# Minibinder design against a Streptomyces anti-sigma factor antagonist

The target is an anti-sigma factor antagonist from an unclassified Streptomyces.

Target sequence: MANGWTVVEANEEIDIVSAPLVHAAVIRRLAEDHRHFVLDLCSTHFLDSMGLGMIVAVTKRIKTRQGSLRIACSDERLLRVFFLGGLRHIYSFHDSVEQAIAQPPSEEGLAGWPGRRN

Starting binder: SLAERLRRVLEAMLSEGLEVEEFREFPNYIRVRVRVRVRDREITATMRAFLDGSATVVTDEGEELSLQHFAIGVGFIVGYLEDKQERLQ

Structure prediction before any mutation:
């Protein structure tokens, strides 16, 4: 853990094969009472709808535990995948893990979705 | 095909205990219902996956979402059902 954050490193490609592995890693940490996560996509070069589905799945689990999720990613092509997937306003995006952990977690980590309906 | 793509997403993402209860093809979409049983309770969520790749999801608690891709919808369903599975044990 770093500055109150649990950093989960993603694979270089997040697709049908690897998305379950990232999902399992987050779920394991939740079971260990971690609540505040940075998903490190800085070494990730490919993200498809399966990867987005995985991120949504873990987001729901984290939010229920009143946790936080930040995305570390500087690759504009990957950021576009989030934006085209309709996830633009759900996450805090950061150019690096160092930037993502610079401020400790707050209780407002997952504003907007699905919490806008509650 | 949409059905083949959707089945692959479900196979890849559904965890232990989450089961496809219904997979029904209609001319313009596929309806999928996924369930989990916890003790004597049954928790479900239903998705309609459309030919253009988009989806809608409704949980048994009435939460509704429109999504740009059905894989995102499967992710939402998984998160919802796993949360219920853990909380109700």
């Amino acid at each position: 853990m770093a500055n109150g954050w649990t950093v989960v490193e993603a694979n270089e490609e997040i697709d049908i094969v690897s998305a379950p592995l990232v999902h399992a890693a987050v779920i394991r940490r939740l079971a260990e009472d971690h609540r505040h996560f940075v998903l490190d996509l800085c070494s990730t070069h490919f993200l498809d709808s399966m990867g987005l589905g995985m991120i949504v799945a873990v987001t729901k689990r984290i939010k229920t535990r009143q946790g936080s999720l930040r995305i570390a990613c500087s690759d504009e092509r990957l950021l576009r995948v989030f934006f085209l997937g309709g996830l633009r306003h759900i996450y805090s995006f950061h150019d690096s893990v160092e930037q993502a952990i610079a401020q400790p977690p707050s209780e407002e980590g997952l504003a907007g979705w699905p919490g806008r309906r509650n | 095909s949409l059905a083949e793509r959707l089945r692959r997403v479900l196979e890849a993402m559904l965890s232990e205990g989450l089961e496809v209860e219904e997979f029904r093809e209609f001319p313009n979409y596929i309806r999928v219902r996924v369930r989990v049983r916890v003790r004597d309770r049954e928790i479900t969520a239903t998705m309609r996956a459309f030919l253009d790749g988009s989806a809608t999801v409704v949980t048994d608690e009435g939460e509704e979402l429109s999504l740009q891709h059905f894989a995102i919808g499967v992710g939402f369903i998984v998160g919802y059902l796993e949360d219920k599975q853990e909380r109700l044990q």

All structures and binding effects described here are computed, and none has been measured.

## Tyr80→Leu

Binder Tyr80, on helix 2, only grazes target Lys60. The Leu mutant is predicted to perform far worse than the starting design, our first reference. It has no reliable docked position. So light a contact hardly explains the loss, though the ring may support the binder's own fold.

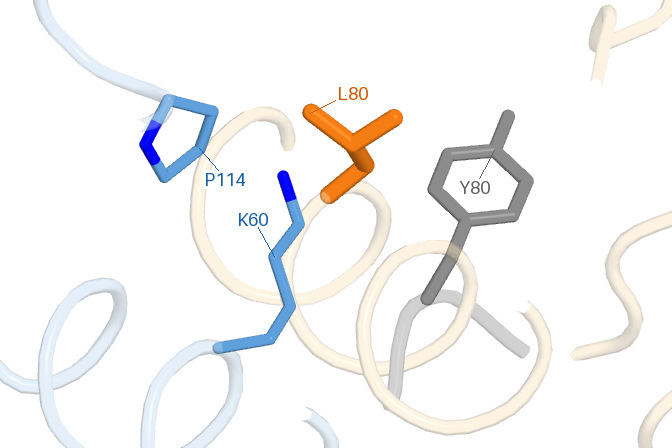
Tyr80→Leu laid onto the reference pose near target Lys60 and Pro114, with the old side chain gray, the new one orange and target residues blue. In every panel, a dashed line is a polar contact in that particular model; the text goes by what most predictions agree on, which may be fewer bonds.

## Leu67→Phe

Binder Leu67, on strand 5, has no lasting contact with the target. The Phe mutant is predicted to be a much stronger binder and becomes the reference. Phe67 makes no lasting contact either, so the effect may be indirect, with the ring perhaps bracing the strand against helix 2.

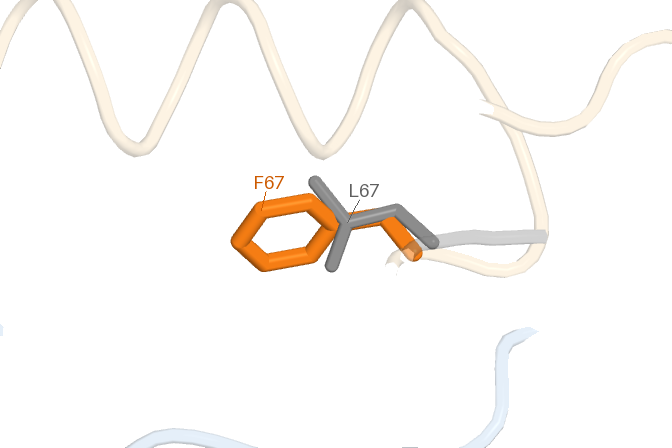
Leu67→Phe, with no target residue near enough to draw.

## Glu82→His

Binder Glu82, on helix 2, hydrogen-bonds to target His23 and lies against Arg61, forming a salt bridge. The computed verdict on His is a large loss. It still rests on Arg61, but both polar interactions disappear, suggesting that this site needs a carboxylate.

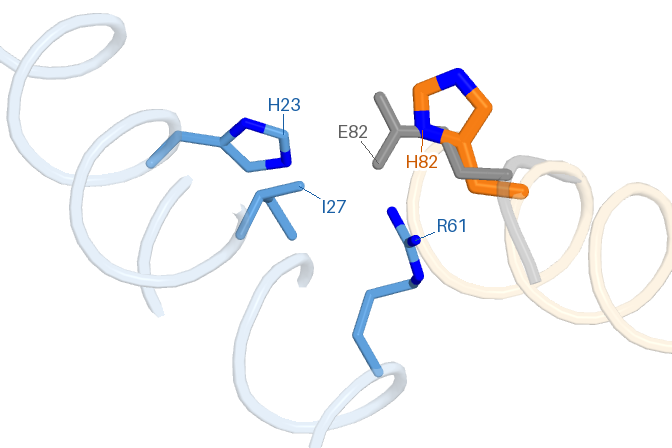
Glu82→His with target His23, Ile27 and Arg61.

## Glu63→Tyr

Binder Glu63, on strand 5, forms a salt bridge with target Lys60 in the starting design but has no persistent contact in the reference. The Tyr mutant is predicted to perform worse. The ring finds no stable partner, and removing the charge may forfeit a looser attraction to Lys60.

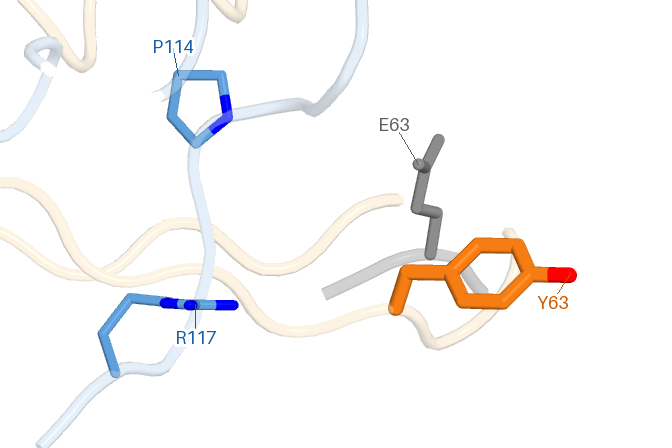
Glu63→Tyr near target Pro114 and Arg117.

## Glu63→Leu

The same binder glutamate, still without a fixed partner, becomes an aliphatic residue. This mutant is predicted to be a much weaker binder. Leu63 also stays clear of the target. Lost charge may again contribute, but the contacts do not show why Leu fares worse than Tyr.

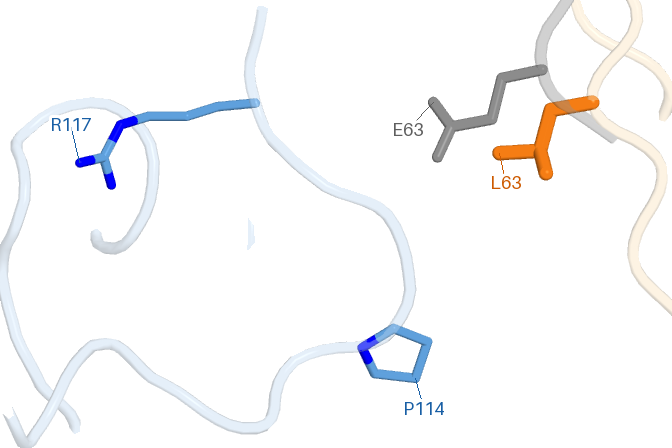
Glu63→Leu near target Pro114 and Arg117.

## Val9→Leu

Binder Val9, on helix 1, sits against target Met50. For Leu, the predicted result is a large loss. The Met50 contact survives, while binder Phe76 moves from target Val56 to Lys60. The longer side chain may nudge the binder out of its close fit.

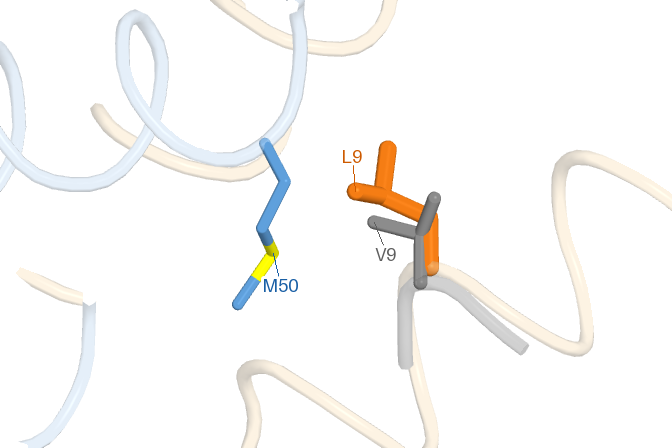
Val9→Leu beside target Met50.

## Gly79→Gln

Binder Gly79, on helix 2, lightly brushes target Ala57, Lys60 and Arg61. The Gln mutant is expected to perform far worse than the reference. The model cannot place it on the target with confidence. Glycine probably lets the two helices approach closely, leaving no room for glutamine.

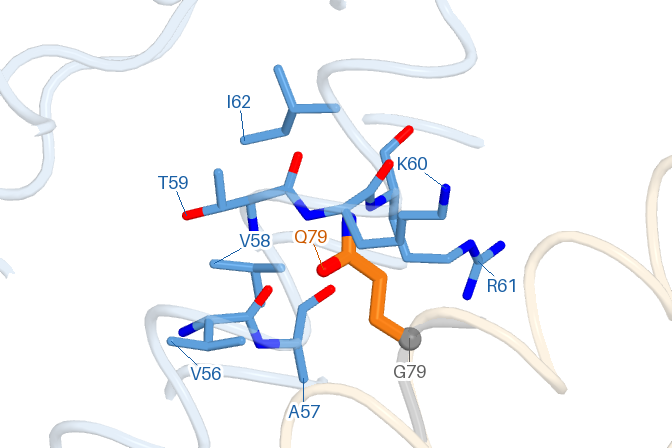
Gly79→Gln laid onto the reference pose, with target residues Val56 through Ile62.

## Leu65→Tyr

Binder Leu65, on strand 5, skims Pro114, Gly115 and Arg116 in the target's C-terminal tail. The Tyr mutant is predicted to be neither stronger nor weaker, and the reference keeps Leu. Tyr65 holds no consistent contact, so those glancing interactions probably contribute little.

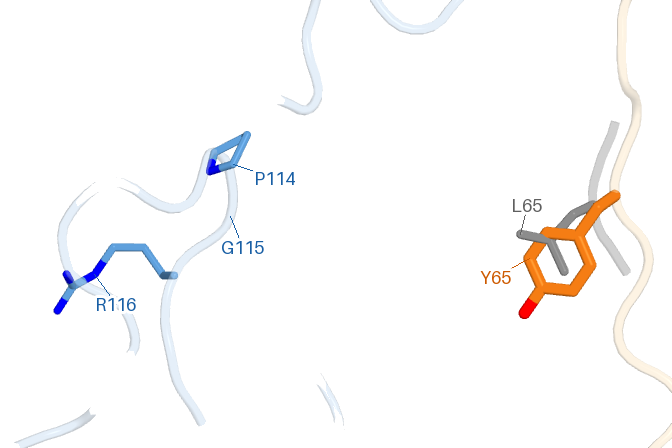
Leu65→Tyr near target Pro114, Gly115 and Arg116.

## Val9→Ala

This mutation shortens the binder valine that meets target Met50. The computed verdict is a loss, milder than with Leu. Ala9 still touches Met50, and binder Arg8 now reaches target Ile16. With both a larger and a smaller residue falling short, valine seems to match the available space.

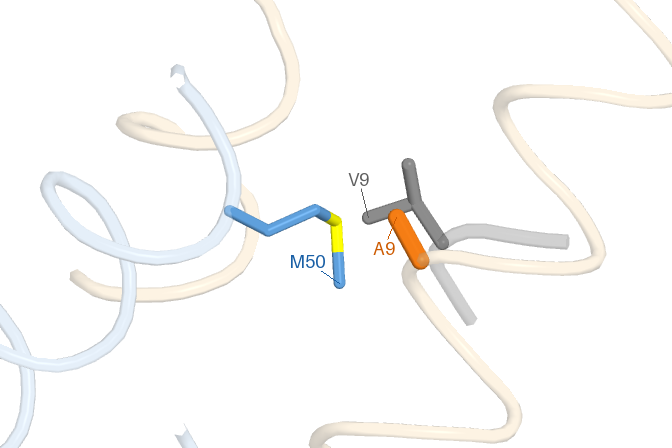
Val9→Ala beside target Met50.

## Ala12→Trp

Binder Ala12, on helix 1, rests against Ile16 in a target loop. The Trp mutant is predicted to perform far worse. Trp12 keeps that contact, and binder Phe76 picks up target Lys60. The indole gains no new partner and is probably too bulky here.

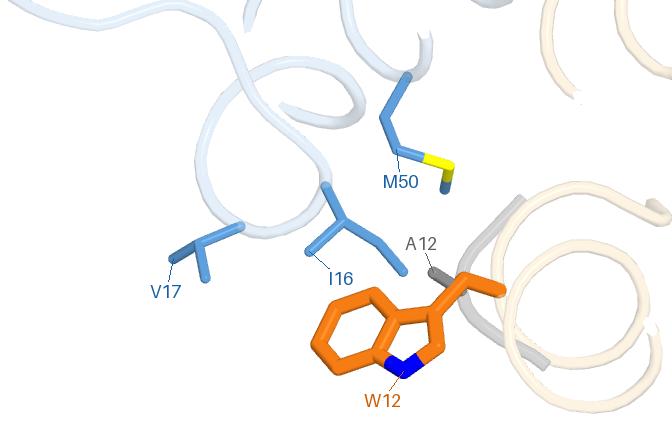
Ala12→Trp with target Ile16, Val17 and Met50.

## Glu63→Asp

Binder Glu63, unpaired in the reference, is shortened while keeping its charge. The mutant is predicted to be the weaker binder. Asp63 only grazes target Gly115, and binder Phe76 loses target Val56. Reach appears to matter as well as charge.

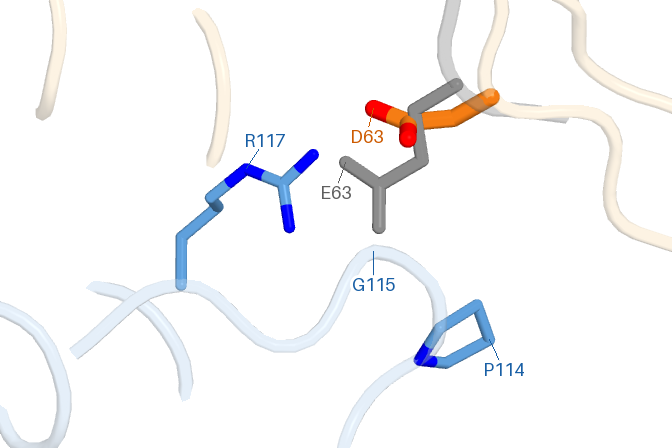
Glu63→Asp near target Pro114, Gly115 and Arg117.

## Val78→Arg

Binder Val78, on helix 2, contacts target Ala57. The predicted effect of Arg is neutral, so Val stays. Arg78 keeps Ala57 and adds Met54. Elsewhere, binder Leu65 meets target Trp113, and binder Phe76 and Tyr80 meet Lys60. Arginine's aliphatic stem can probably stand in for valine, but the extra contacts bring no net benefit.

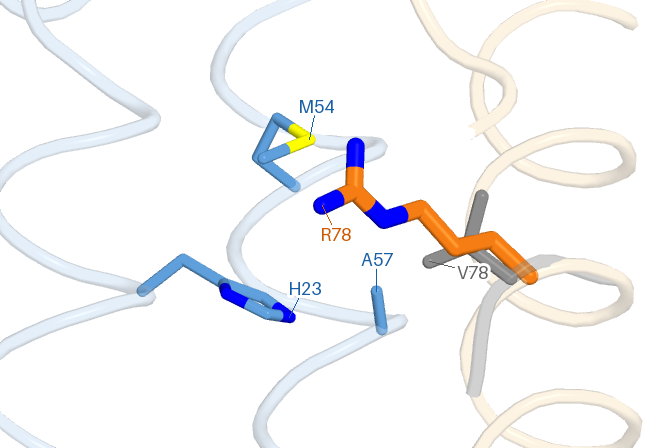
Val78→Arg with target His23, Met54 and Ala57.

## Ile72→Leu

Binder Ile72, on helix 2, lies against target Leu52 and Val56. The Leu mutant is predicted to perform better and takes over as the reference. Leu72 keeps both partners and adds Gly85. Binder Glu63 regains its salt bridge to target Lys60, which Phe76 and Tyr80 also contact. Meanwhile, Phe76 leaves target Val56, and binder Asp83 loses a hydrogen bond to Thr64. Leucine's branching probably suits this hydrophobic patch better, and it is also more favorable in a helix.

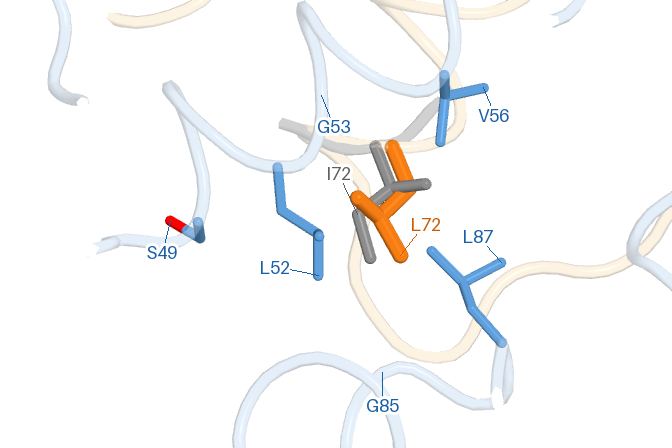
Ile72→Leu among target Ser49, Leu52, Gly53, Val56, Gly85 and Leu87.

## Glu63→Asp with Leu72 in place

Binder Glu63 now forms a salt bridge with target Lys60. The Asp mutant is again predicted to bind more weakly. The bridge is gone, leaving only a faint contact with target Arg116. Aspartate is probably too short to reach the lysine.

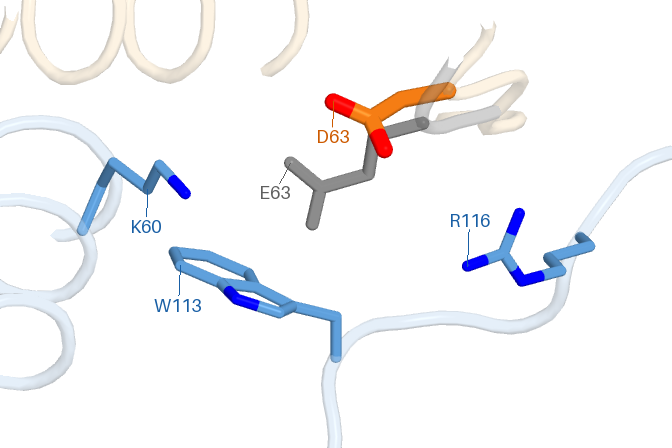
Glu63→Asp with target Lys60, Trp113 and Arg116.

## Leu65→Ala and Gln68→Arg

In this reference, binder Leu65 contacts target Trp113, and Gln68, in the loop after strand 5, contacts target Gly85. The computed verdict on the pair is a gain, and the double mutant becomes the reference.

Ala65 sits against target Pro114. Arg68 hydrogen-bonds to the backbone of target Phe83 and lies along Gly85 and Gly86. Binder Phe67 and Phe76 both gain target Val56, and Leu72 gains Leu87. Arginine is well suited to bonding with carbonyls at a helix end, and alanine may let the strand settle closer. Neither mutation is tested alone, so the credit cannot be divided.

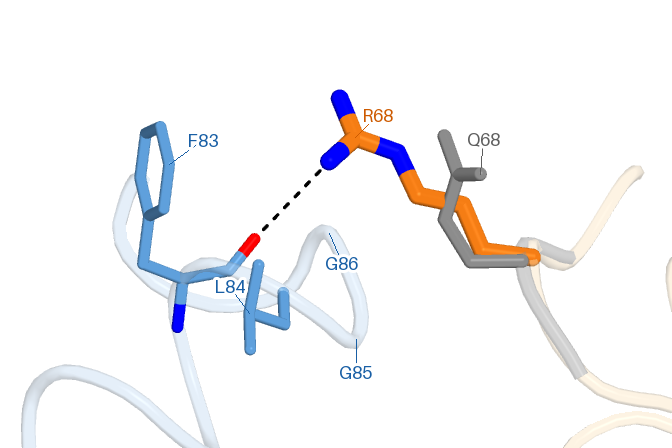
Gln68→Arg with target Phe83, Leu84, Gly85 and Gly86.

## Glu63→Trp

A large aromatic replaces the binder glutamate that pairs with target Lys60. The mutant is predicted to perform worse than the reference. Trp63 lies along target Gly115, Arg116 and Arg117, and binder Gly62 and Glu64 form backbone hydrogen bonds with Asn118 and Arg116, respectively. However, the salt bridge is lost, binder Ala65 leaves target Pro114, Phe76 leaves Val56, and Phe67 trades Val56 for Trp113. Contacts with a possibly flexible tail seem a poor exchange for these.

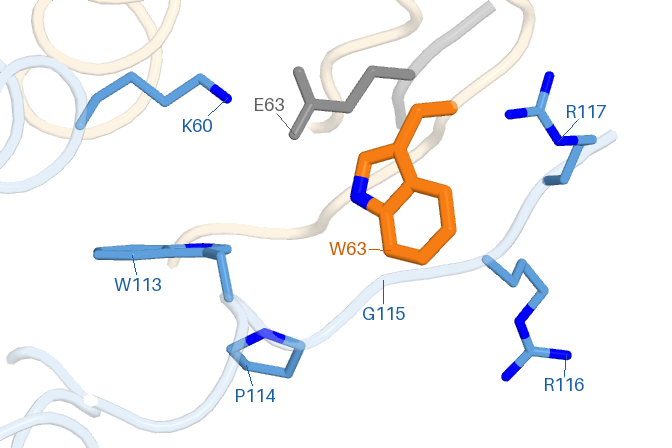
Glu63→Trp with target Lys60 and Trp113 through Arg117.

## Phe67→Met

Binder Phe67 now rests on target Val56. The Met mutant is predicted to be the weaker binder. Met67 hardly reaches Val56, binder Phe76 loses that contact, and Ala65 loses target Pro114. Since Leu also trails Phe here, a rigid ring may organize this region better than an aliphatic chain.

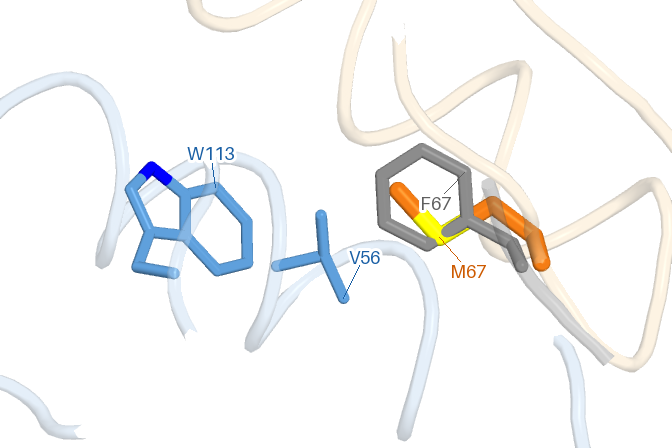
Phe67→Met with target Val56 and Trp113.

## Glu64→Arg

Binder Glu64, on strand 5, has only a glancing contact with target Pro114. The predicted verdict on Arg is neutral, so Glu is kept. Arg64 lies against target Arg116, bringing like charges together. Binder Thr56 gains target Arg117, Ser66 forms a backbone hydrogen bond with Pro114, and Ala65 shifts from Pro114 to Trp113. Binder Phe76 loses Val56 and Pro114. These changes may simply cancel.

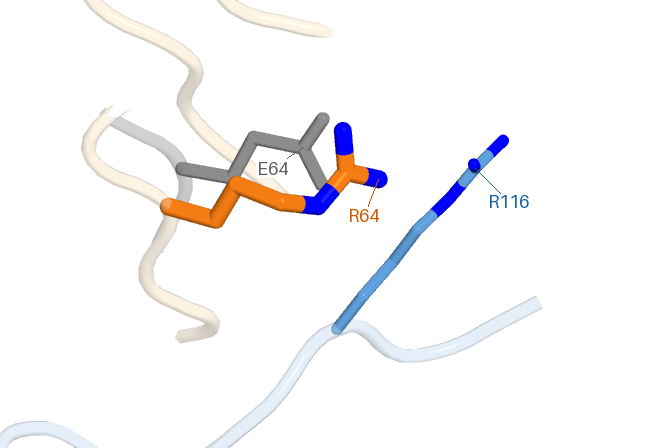
Glu64→Arg beside target Arg116.

## Final design

The best design carries Leu65→Ala, Leu67→Phe, Gln68→Arg and Ile72→Leu. It is predicted to bind far better than the starting design, with a confidently modelled interface.

Final binder: SLAERLRRVLEAMLSEGLEVEEFREFPNYIRVRVRVRVRDREITATMRAFLDGSATVVTDEGEEASFRHFALGVGFIVGYLEDKQERLQ

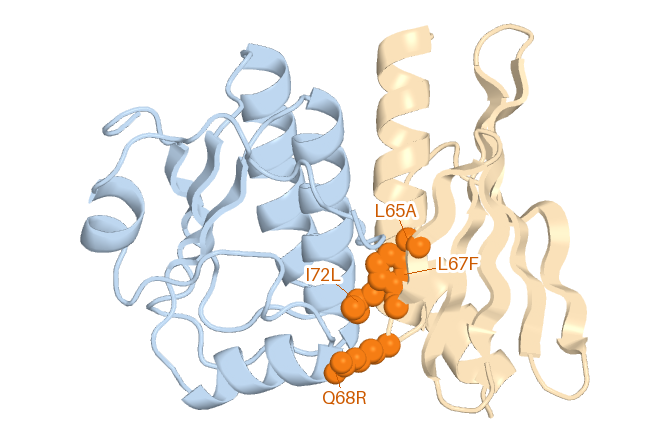
The final complex, with the target pale blue, the binder pale orange and side chains that differ from the start as orange spheres.

## What the target wants

The predictions favor a closely fitted hydrophobic center. Binder Leu72 covers target Leu52, Gly53, Val56, Gly85 and Leu87, while binder Phe67 and Phe76 meet Val56. On helix 1, Val9 and Met13 contact target Met50, and Ala12 contacts Ile16. Of the residues tried, the binder does best with Val at 9, Ala at 12, Phe at 67, Leu at 72, Gly at 79 and Tyr at 80.

Around that center, the models favor acidic binder residues facing basic target residues. Glu63 pairs with Lys60, and Glu82 with Arg61 and His23. Asp83 and Glu86, left unmutated, add bridges to Arg65. Binder Arg68, at the backbone of target Phe83, is favored in combination with Ala65.

The predictions argue against added bulk at binder positions 9, 12 and 79, against replacing the rings at 67 and 80, and against shortening Glu63 or removing the charge at 63 or 82. Positions 64, 65 and 78 look more tolerant. Extra contacts with the target's tail are not, by themselves, a sign of better predicted binding.